# Minibinder interface review: SecB

The target is the protein-export protein SecB from Rhizorhabdus wittichii.

Target sequence: MSEETGAADTLTNGEDHLPQVALIAQYVKDLSFENPSAPGIYQAPEQPKIDVQFNIGSQQAGEDVYEVALKIEIKATQGDLTAYAVELVYAGLFGIRNVPEEHLPPFLLAEAPRLLFPFARRVAADAIRDGNFPSLVLEPIDFGALYMQQAEQQTALAESQPAGEA

Starting binder: RRRKRKVEVIRHRYRLKGGIDLELELGIDEDGNYFFNIRFSNVKPGQKIAEYYTLEELKKSLIEQ

Backbone model:
Amino acid sequence: MSEETGAADTLTNGEDHLPQVALIAQYVKDLSFENPSAPGIYQAPEQPKIDVQFNIGSQQAGEDVYEVALKIEIKATQGDLTAYAVELVYAGLFGIRNVPEEHLPPFLLAEAPRLLFPFARRVAADAIRDGNFPSLVLEPIDFGALYMQQAEQQTALAESQPAGEA
Amino acid sequence: RRRKRKVEVIRHRYRLKGGIDLELELGIDEDGNYFFNIRFSNVKPGQKIAEYYTLEELKKSLIEQ
Repeated sequence: MSEETGAADTLTNGEDHLPQVALIAQYVKDLSFENPSAPGIYQAPEQPKIDVQFNIGSQQAGEDVYEVALKIEIKATQGDLTAYAVELVYAGLFGIRNVPEEHLPPFLLAEAPRLLFPFARRVAADAIRDGNFPSLVLEPIDFGALYMQQAEQQTALAESQPAGEA
Repeated sequence: RRRKRKVEVIRHRYRLKGGIDLELELGIDEDGNYFFNIRFSNVKPGQKIAEYYTLEELKKSLIEQ
């Protein structure tokens, strides 16, 4: 939250710093793929069950610079056997200037992962395909809707308590 | 061997169409950094997760904790 705002907001006289956001770099920080039940798994009769987890973290990496890490974990099981497991940490380095504090979390936790996801999913999908498994279709995830849903639930919980916070 | 732990962890679960379970967790870690965790369970190969609903429809799929 800054005392500097645009023309439509609460504003100091004439000082208006436009928001600036740039993706400076993106990179794989960690990638692992395991195919622990090969080759027998290719003959296993059970239908795969897939669990997918995203862990989105943020960290200030400098003045006006944040690293957003999109960790993707995918585990496929067939019966009691693990067919494959992928662990990918795909990160982006973002320059962020003149963004109000209340807008920073939705950017870091929803918009940034939305921008990184198409690249990260290809890395994960390629690993799975190279393991001789059907590709996992990770179509666009609406990180914005998911973030807003969880953020609204947390606000509702806080408002149901007598002005206290934890 | 001190492990940093998450602060203010609030978790909600949802049952989506197709038998997919969703769990959301949003918080601030010990260093004051924001994090957001999303887990989809019981996804079948080829199933398109992104065909879940608008924000309003997502609220109606919430499973009581």

All structures and binding outcomes described here are computational predictions, and none has been measured.

## The paired strands and the neighbouring helix

The first candidate combines Phe40→Asn and Leu55→Lys in the binder. Phe40 lies on the third strand, pairing its backbone with the target's Val52 and resting against Phe54, while helical Leu55 meets the target's Met148 and Gln149. The candidate is predicted to bind far worse than the starting design. Asn40 keeps the backbone pairing, but both sets of side-chain packing disappear, along with the salt bridge from the binder's Lys59 to the target's Glu152. Losing the aromatic partner for Phe54 is a plausible cause.

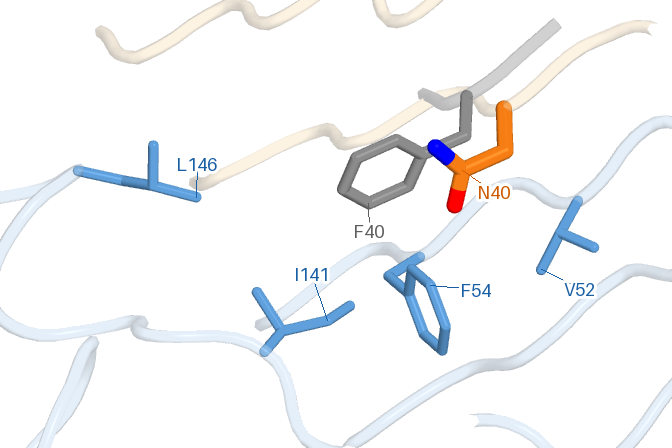
Phe40→Asn near the target's Val52 and Phe54, with the old side chain gray, the new one orange and target residues blue. Each close-up shows one of several predicted models, with close polar atoms joined by dashes; the text follows the consensus of the predictions, so the two can differ.

Leu24→Tyr and Leu26→Phe alter the second strand, where Leu24 sits against the target's Leu146 and Gln150, and Leu26 against Tyr147, Gln150, Ala151 and Gln154. The pair is predicted to be severely damaging. No reliable binding arrangement emerges, perhaps because two rigid rings cannot fit where the leucines meet the target's helix.

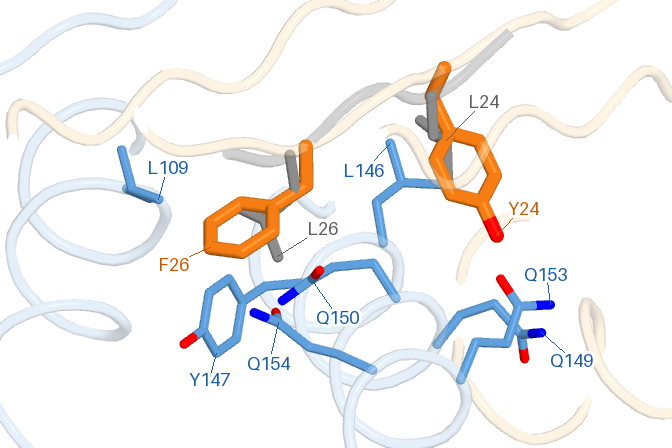
Leu26→Phe and Leu24→Tyr beside the target's Leu146, Tyr147, Gln150 and Gln154.

Next come Glu25→Asp, Lys44→Phe, Lys48→Gly and Leu55→Tyr. Glu25 and Lys44 only graze the target, loop residue Lys48 lies against its Glu139, and Leu55 against its Met148 and Gln149. This candidate scores below the working design in the predictions. Phe44 reaches the target's Gln47 and Lys49, and Tyr55 keeps the old packing while hydrogen-bonding to Glu152. Gly48 almost loses touch with Glu139, and that loss or a looser loop may outweigh the gains.

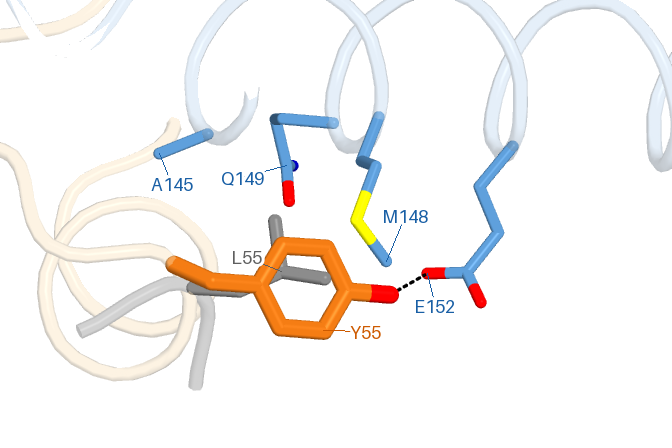
Leu55→Tyr with the target's Ala145, Met148, Gln149 and Glu152.

Tyr14→Ala removes a first-strand side chain that hydrogen-bonds to the target's Gln149, and Phe40→Glu replaces the ring beside its Phe54. Predicted binding is much worse, and the complex cannot be modelled with confidence. A carboxylate is probably a poor neighbour for Phe54, though the missing tyrosine could matter too.

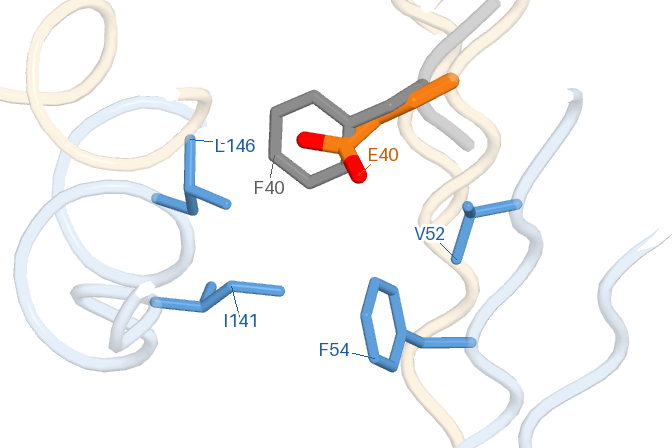
Phe40→Glu among the target's Val52, Phe54, Ile141 and Leu146.

Another candidate carries Leu24→Tyr, Leu26→Met, Phe36→Tyr and Ile49→Leu. The two leucines line the target's helix, third-strand Phe36 nestles among its Ile56, Leu109, Leu146 and Tyr147, and the binder's Ile49 touches its Ile141. The set is predicted to be highly damaging and yields no dependable complex. The new hydroxyls may suit this largely nonpolar surface poorly, but no mutation can be singled out.

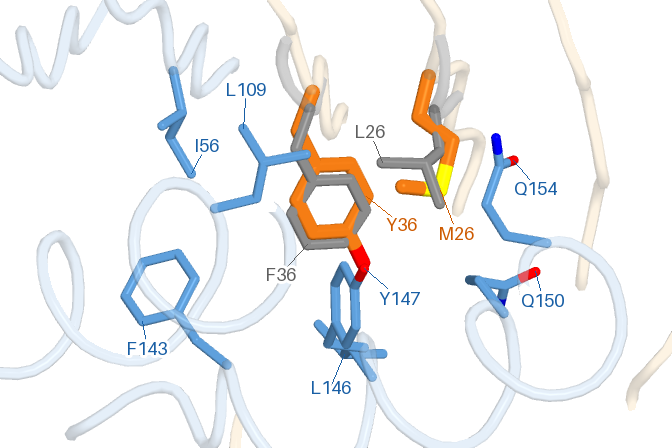
Phe36→Tyr and Leu26→Met near the target's Ile56, Leu109, Leu146 and Tyr147.

Leu24→Arg and Leu26→Phe revisit the helix-facing leucines, joined by Val43→Gly and Pro45→Tyr. Val43 pairs with the target's Ile50 at the end of the third strand, and Pro45 lies against its Pro48 and Ile50. The prediction falls far below the working design, with the binder's placement uncertain. A charge beside the target's Leu146 and a more flexible strand end are both possible liabilities.

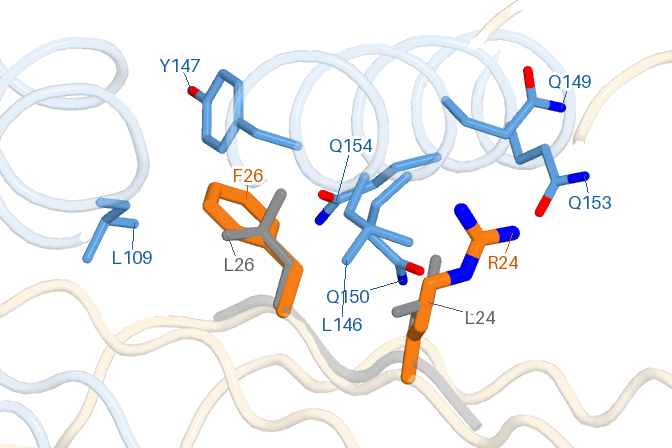
Leu26→Phe and Leu24→Arg with the target's Leu146, Tyr147, Gln150 and Gln154.

## The rim and the Leu109 patch

Glu25→Arg, Lys44→Tyr and Ala50→Val change residues that scarcely reach the target, while the accompanying Lys59→Glu changes the salt-bridge partner of its Glu152. The candidate is predicted to bind worse. Tyr44 settles against the target's Gln47, Pro48 and Lys49, and the binder's Tyr53 picks up Asp142 and Leu146. However, Glu59 now places a negative charge near the target's Glu152, and repulsion may cancel those gains.

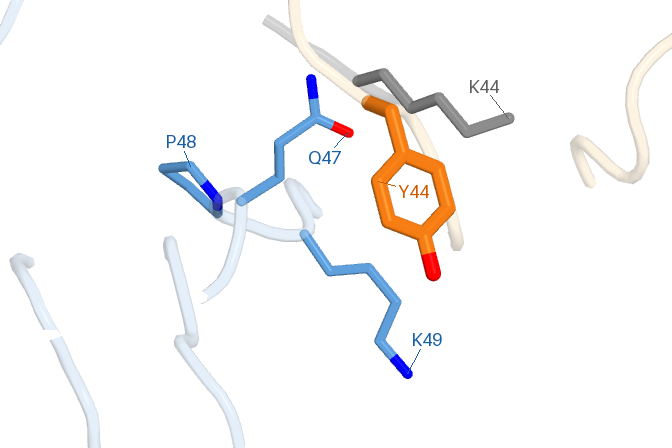
Lys44→Tyr alongside the target's Gln47, Pro48 and Lys49.

Tyr14→Phe, Tyr34→Ile, Phe40→Tyr and Leu58→Val are tried together. On the target, Tyr14 bonds to Gln149, Tyr34 pairs with Ser58 and covers Pro105 and Leu109, Phe40 meets Phe54, and the binder's helical Leu58 touches Leu146 and Gln149. The combination is predicted to be strongly damaging. Ile34 adds the target's Leu108 and Tyr40 keeps its contacts, but Phe14 cannot hydrogen-bond to Gln149 and Val58 falls short of Leu146. These losses may contribute, without clearly explaining so large a drop.

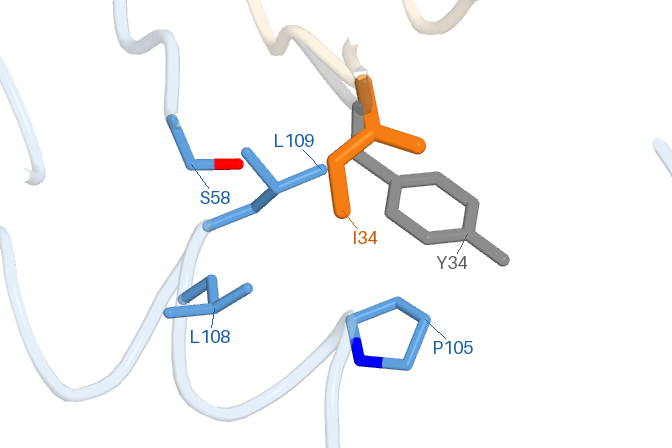
Tyr34→Ile with the target's Ser58, Pro105, Leu108 and Leu109.

Asn33→Arg changes a residue resting on the target's Ser58, and Phe36→Tyr adds a hydroxyl to the ring between its Ile56, Leu109, Leu146 and Tyr147. The pair is predicted to bind far worse, and no trustworthy complex forms in the model. Burying a polar group in that hydrophobic pocket is a likely problem, although Arg33 is not tested separately.

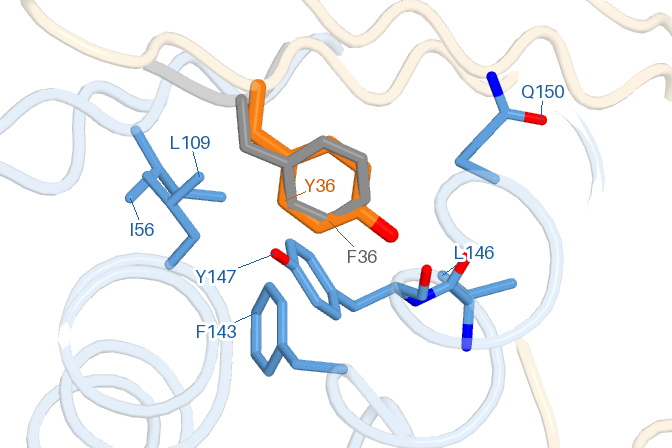
Phe36→Tyr surrounded by the target's Ile56, Leu109, Phe143, Leu146 and Tyr147.

His12→Ser and Tyr34→Pro shrink two side chains. First-strand His12 hydrogen-bonds to the target's Gln150 and touches Gln153, while Tyr34 contacts its Ser58, Pro105 and Leu109. The pair is predicted to be advantageous, and both mutations enter the working design. Ser12 retains the bond to Gln150. Pro34 keeps the target's Leu109 but gives up Pro105 and the bonds to Ser58, and the binder's Asn33 gains the target's Gln59. The contacts do not explain the improvement, though proline may usefully stiffen the start of the strand.

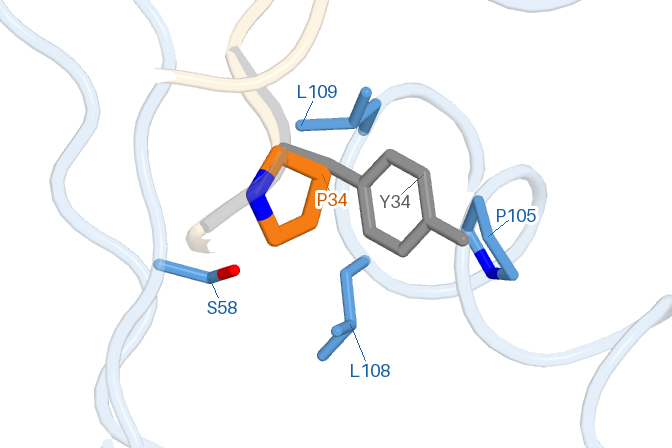
Tyr34→Pro near the target's Ser58, Pro105, Leu108 and Leu109.

## The hydrophobic centre and the glutamine-rich helix

Ser12→Ala, Leu22→His, Leu24→Met and Val43→Leu follow. On the target, Ser12 bonds to Gln150, Leu22 brushes Leu146, Leu24 meets Leu146 and Gln150, and Val43 pairs with Ile50. The modelled candidate scores below the new working design. Met24 and Leu43 preserve their predecessors' contacts, and His22 stays marginal. Ala12 cannot make the serine's hydrogen bond, and the binder's Tyr14 loses its own to Gln149, suggesting a poorer polar match to the helix.

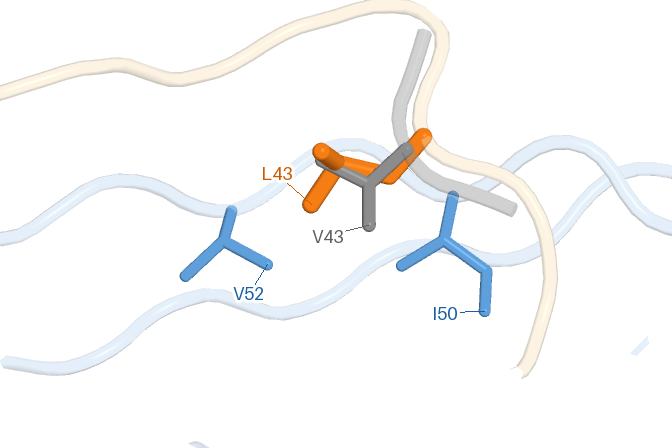
Val43→Leu next to the target's Ile50 and Val52.

Leu26→Ile, Phe36→Tyr, Ile38→His and Asn42→Gln span the second and third strands. Leu26 and Phe36 both meet the target's Tyr147, Ile38 sits among its Phe54, Phe143 and Leu146, and the backbone of Asn42 bonds to its Asp51. The set is predicted to be very damaging, leaving the binding arrangement unresolved. Two polar groups in the hydrophobic centre are the likeliest cause, consistent with the other Tyr36 candidates.

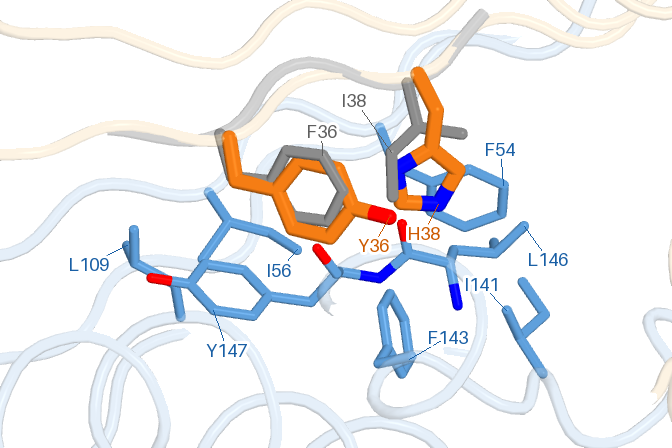
Phe36→Tyr and Ile38→His with the target's Phe54, Ile56, Phe143 and Leu146.

Ile10→Thr is paired with Thr54→Ser. Ile10 makes a backbone hydrogen bond to the target's Gln150 and leans on Gln154 and Leu157, whereas the binder's Thr54 has no lasting contact. The mutations are predicted to be tolerated, with essentially unchanged binding, and are not carried forward. Thr10 keeps the backbone bond and trades the target's Leu157 for Gln153, so a small polar side chain seems acceptable among these glutamines.

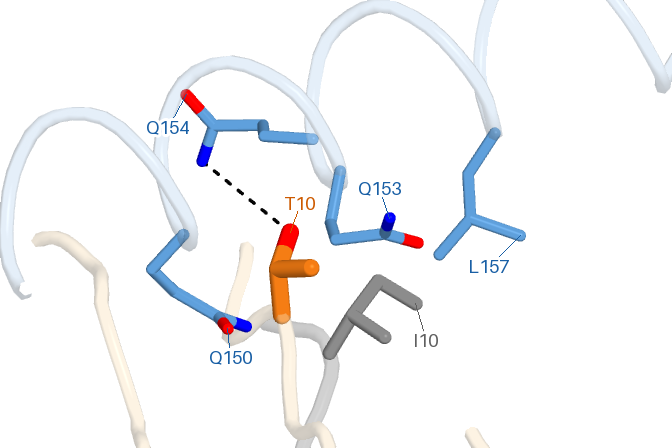
Ile10→Thr beside the target's Gln150, Gln153, Gln154 and Leu157.

Leu24→Phe enlarges the residue against the target's Leu146 and Gln150, and Gln65→Leu changes the binder's C-terminus, which skims the target's Gln153 and Leu157. Predicted binding is worse. Phe24 keeps both partners and Leu65 makes no persistent contact. The binder's helix gains packing, but its Tyr14 no longer packs against the target's Gln149, so the larger ring may be displacing neighbours.

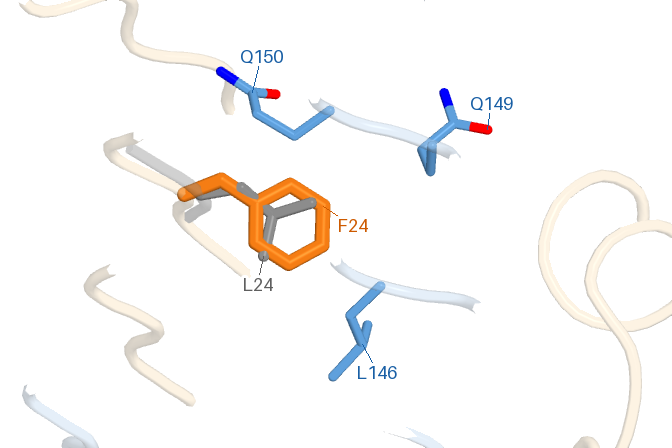
Leu24→Phe with the target's Leu146, Gln149 and Gln150.

The next candidate combines Ile38→Val, Phe40→Tyr, Leu55→Asn and Leu58→Phe. Ile38 and Phe40 share the target's Phe54, with Ile38 also reaching Phe143 and Leu146. Leu55 covers the target's Ala145, Met148 and Gln149, and Leu58 its Leu146 and Gln149. The candidate is predicted to bind worse. Tyr40 and Phe58 hold their contacts, but Asn55 disengages and the binder's Lys59 loses its salt bridge. Val38 no longer reaches the target's Phe143, which may leave the centre underfilled.

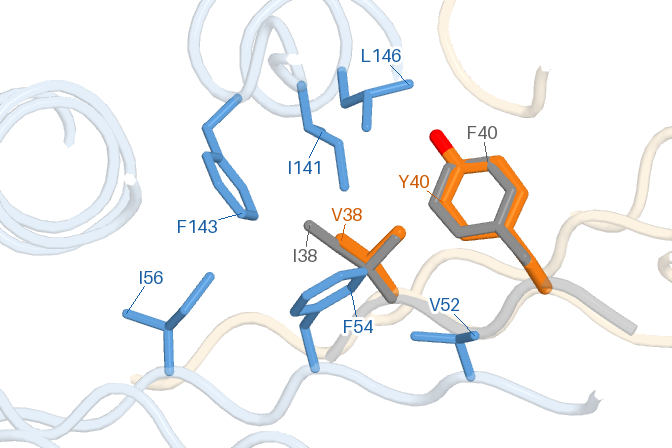
Ile38→Val and Phe40→Tyr near the target's Val52, Phe54, Phe143 and Leu146.

Tyr14→Trp, Leu26→Met, Ile49→Glu and Lys59→Arg come together. On the target, Tyr14 bonds to Gln149, Leu26 spans Tyr147 to Gln154, and Lys59 pairs with Glu152, while Ile49 now has no stable partner. The set is predicted to be damaging. Glu49 gains the target's Leu138 and the backbone of Glu139, but Trp14 loses the hydrogen bond, Arg59 loses the salt bridge, and Met26 lets go of Ala151 and Gln154. A looser hold on the target's helix probably outweighs the loop contacts.

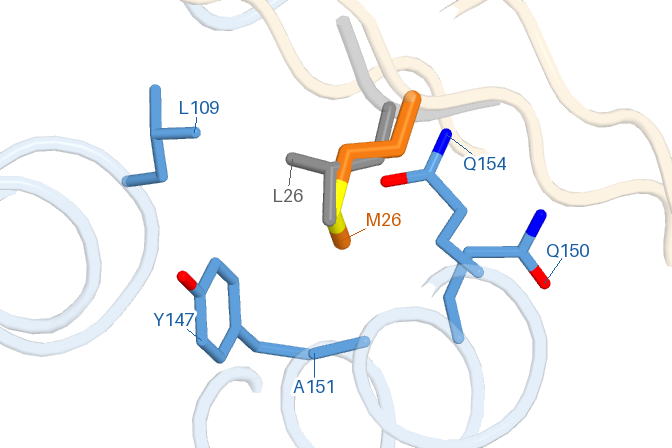
Leu26→Met with the target's Tyr147, Gln150, Ala151 and Gln154.

Leu24→Ala and Leu58→Gln replace two partners of the target's Leu146. With them come Arg39→Lys, at a residue now salt-bridged to the target's Asp51, and Phe40→Tyr, beside its Phe54. The prediction places this candidate below the working design. Tyr40 retains its contacts, but neither Ala24 nor Gln58 packs against Leu146, and the salt bridges to Asp51 and Glu152 vanish. New hydrogen bonds from the binder's Ser12 and Tyr14 to the target's glutamines apparently do not compensate.

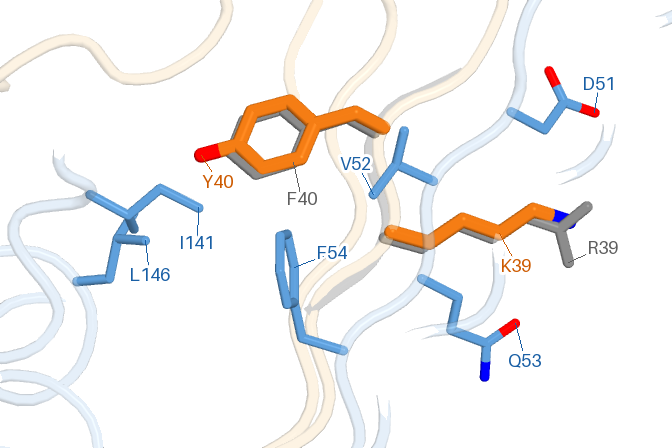
Phe40→Tyr and Arg39→Lys alongside the target's Asp51, Val52, Gln53 and Phe54.

Arg3→His, Ile10→Thr, Lys44→Arg and Leu55→Pro form another candidate. Arg3 has no regular target contact, Ile10 meets the target's Gln150, Gln154 and Leu157, Lys44 grazes its Pro48, and Leu55 covers its Ala145, Met148 and Gln149. The candidate is predicted to bind better, and all four mutations are kept. Thr10 retains Gln150 and Gln154, His3 and Arg44 change little, and Pro55 leaves the interface. The binder's Tyr53 now packs against the target's Asp142 and hydrogen-bonds to its backbone. Proline near the start of the binder's helix may reposition the preceding loop, but its effect is not isolated.

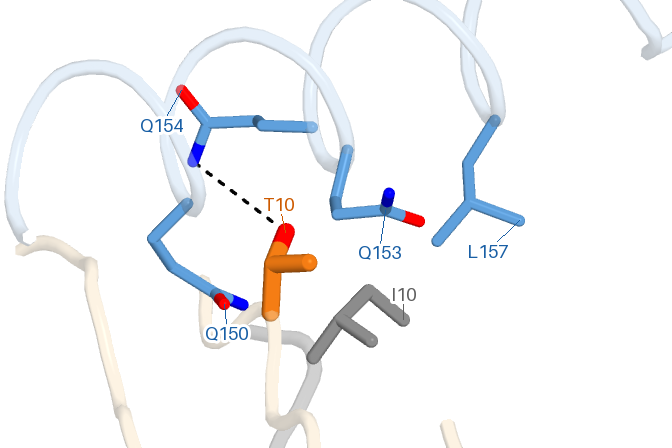
Ile10→Thr among the target's Gln150, Gln153, Gln154 and Leu157.

## The complete interface

The best design carries Arg3→His, Ile10→Thr, His12→Ser, Tyr34→Pro, Lys44→Arg and Leu55→Pro. It is predicted to bind far better than the starting binder, with a confidently modelled interface.

Final binder: RRHKRKVEVTRSRYRLKGGIDLELELGIDEDGNPFFNIRFSNVRPGQKIAEYYTPEELKKSLIEQ

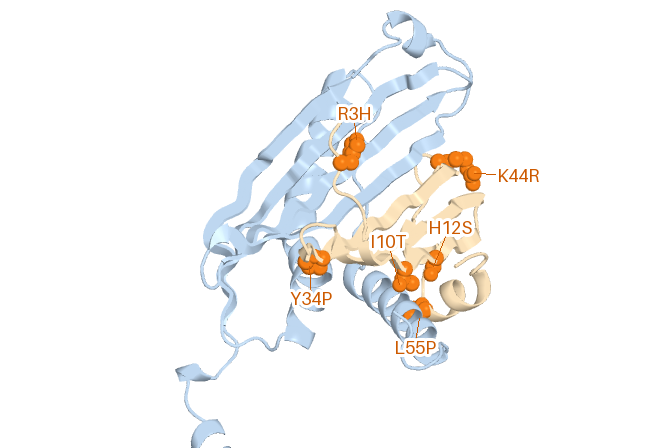
The final complex, with the target pale blue, the binder pale orange and side chains that differ from the start as orange spheres.

The predictions favor a binder whose third strand extends the target's sheet, pairing with Ile50, Val52, Phe54, Ile56 and Ser58. In this design Pro34 also makes the backbone bond to Ser58. The strand's central side chains should stay hydrophobic: Phe36 in the target's Ile56, Leu109, Leu146 and Tyr147 pocket, Ile38 reaching its Phe143, and Phe40 against its Phe54.

Along the target's helix, the models favor leucine at binder positions 24, 26 and 58, and hydrogen-bonding side chains at 12 and 14, with serine facing Gln150 and tyrosine facing Gln149. Prolines at binder positions 34 and 55 and threonine at 10 fit the best design, which does without the packing of Leu55 or the salt bridge from Lys59.

The predictions argue against polar groups at binder positions 36, 38 and 40, especially Tyr36, against larger or smaller replacements for Leu24 and Leu26, and against an acid facing the target's Glu152. Extra rim contacts do not by themselves ensure better predicted binding. Because every candidate combines mutations, these preferences are inferences from recurring patterns.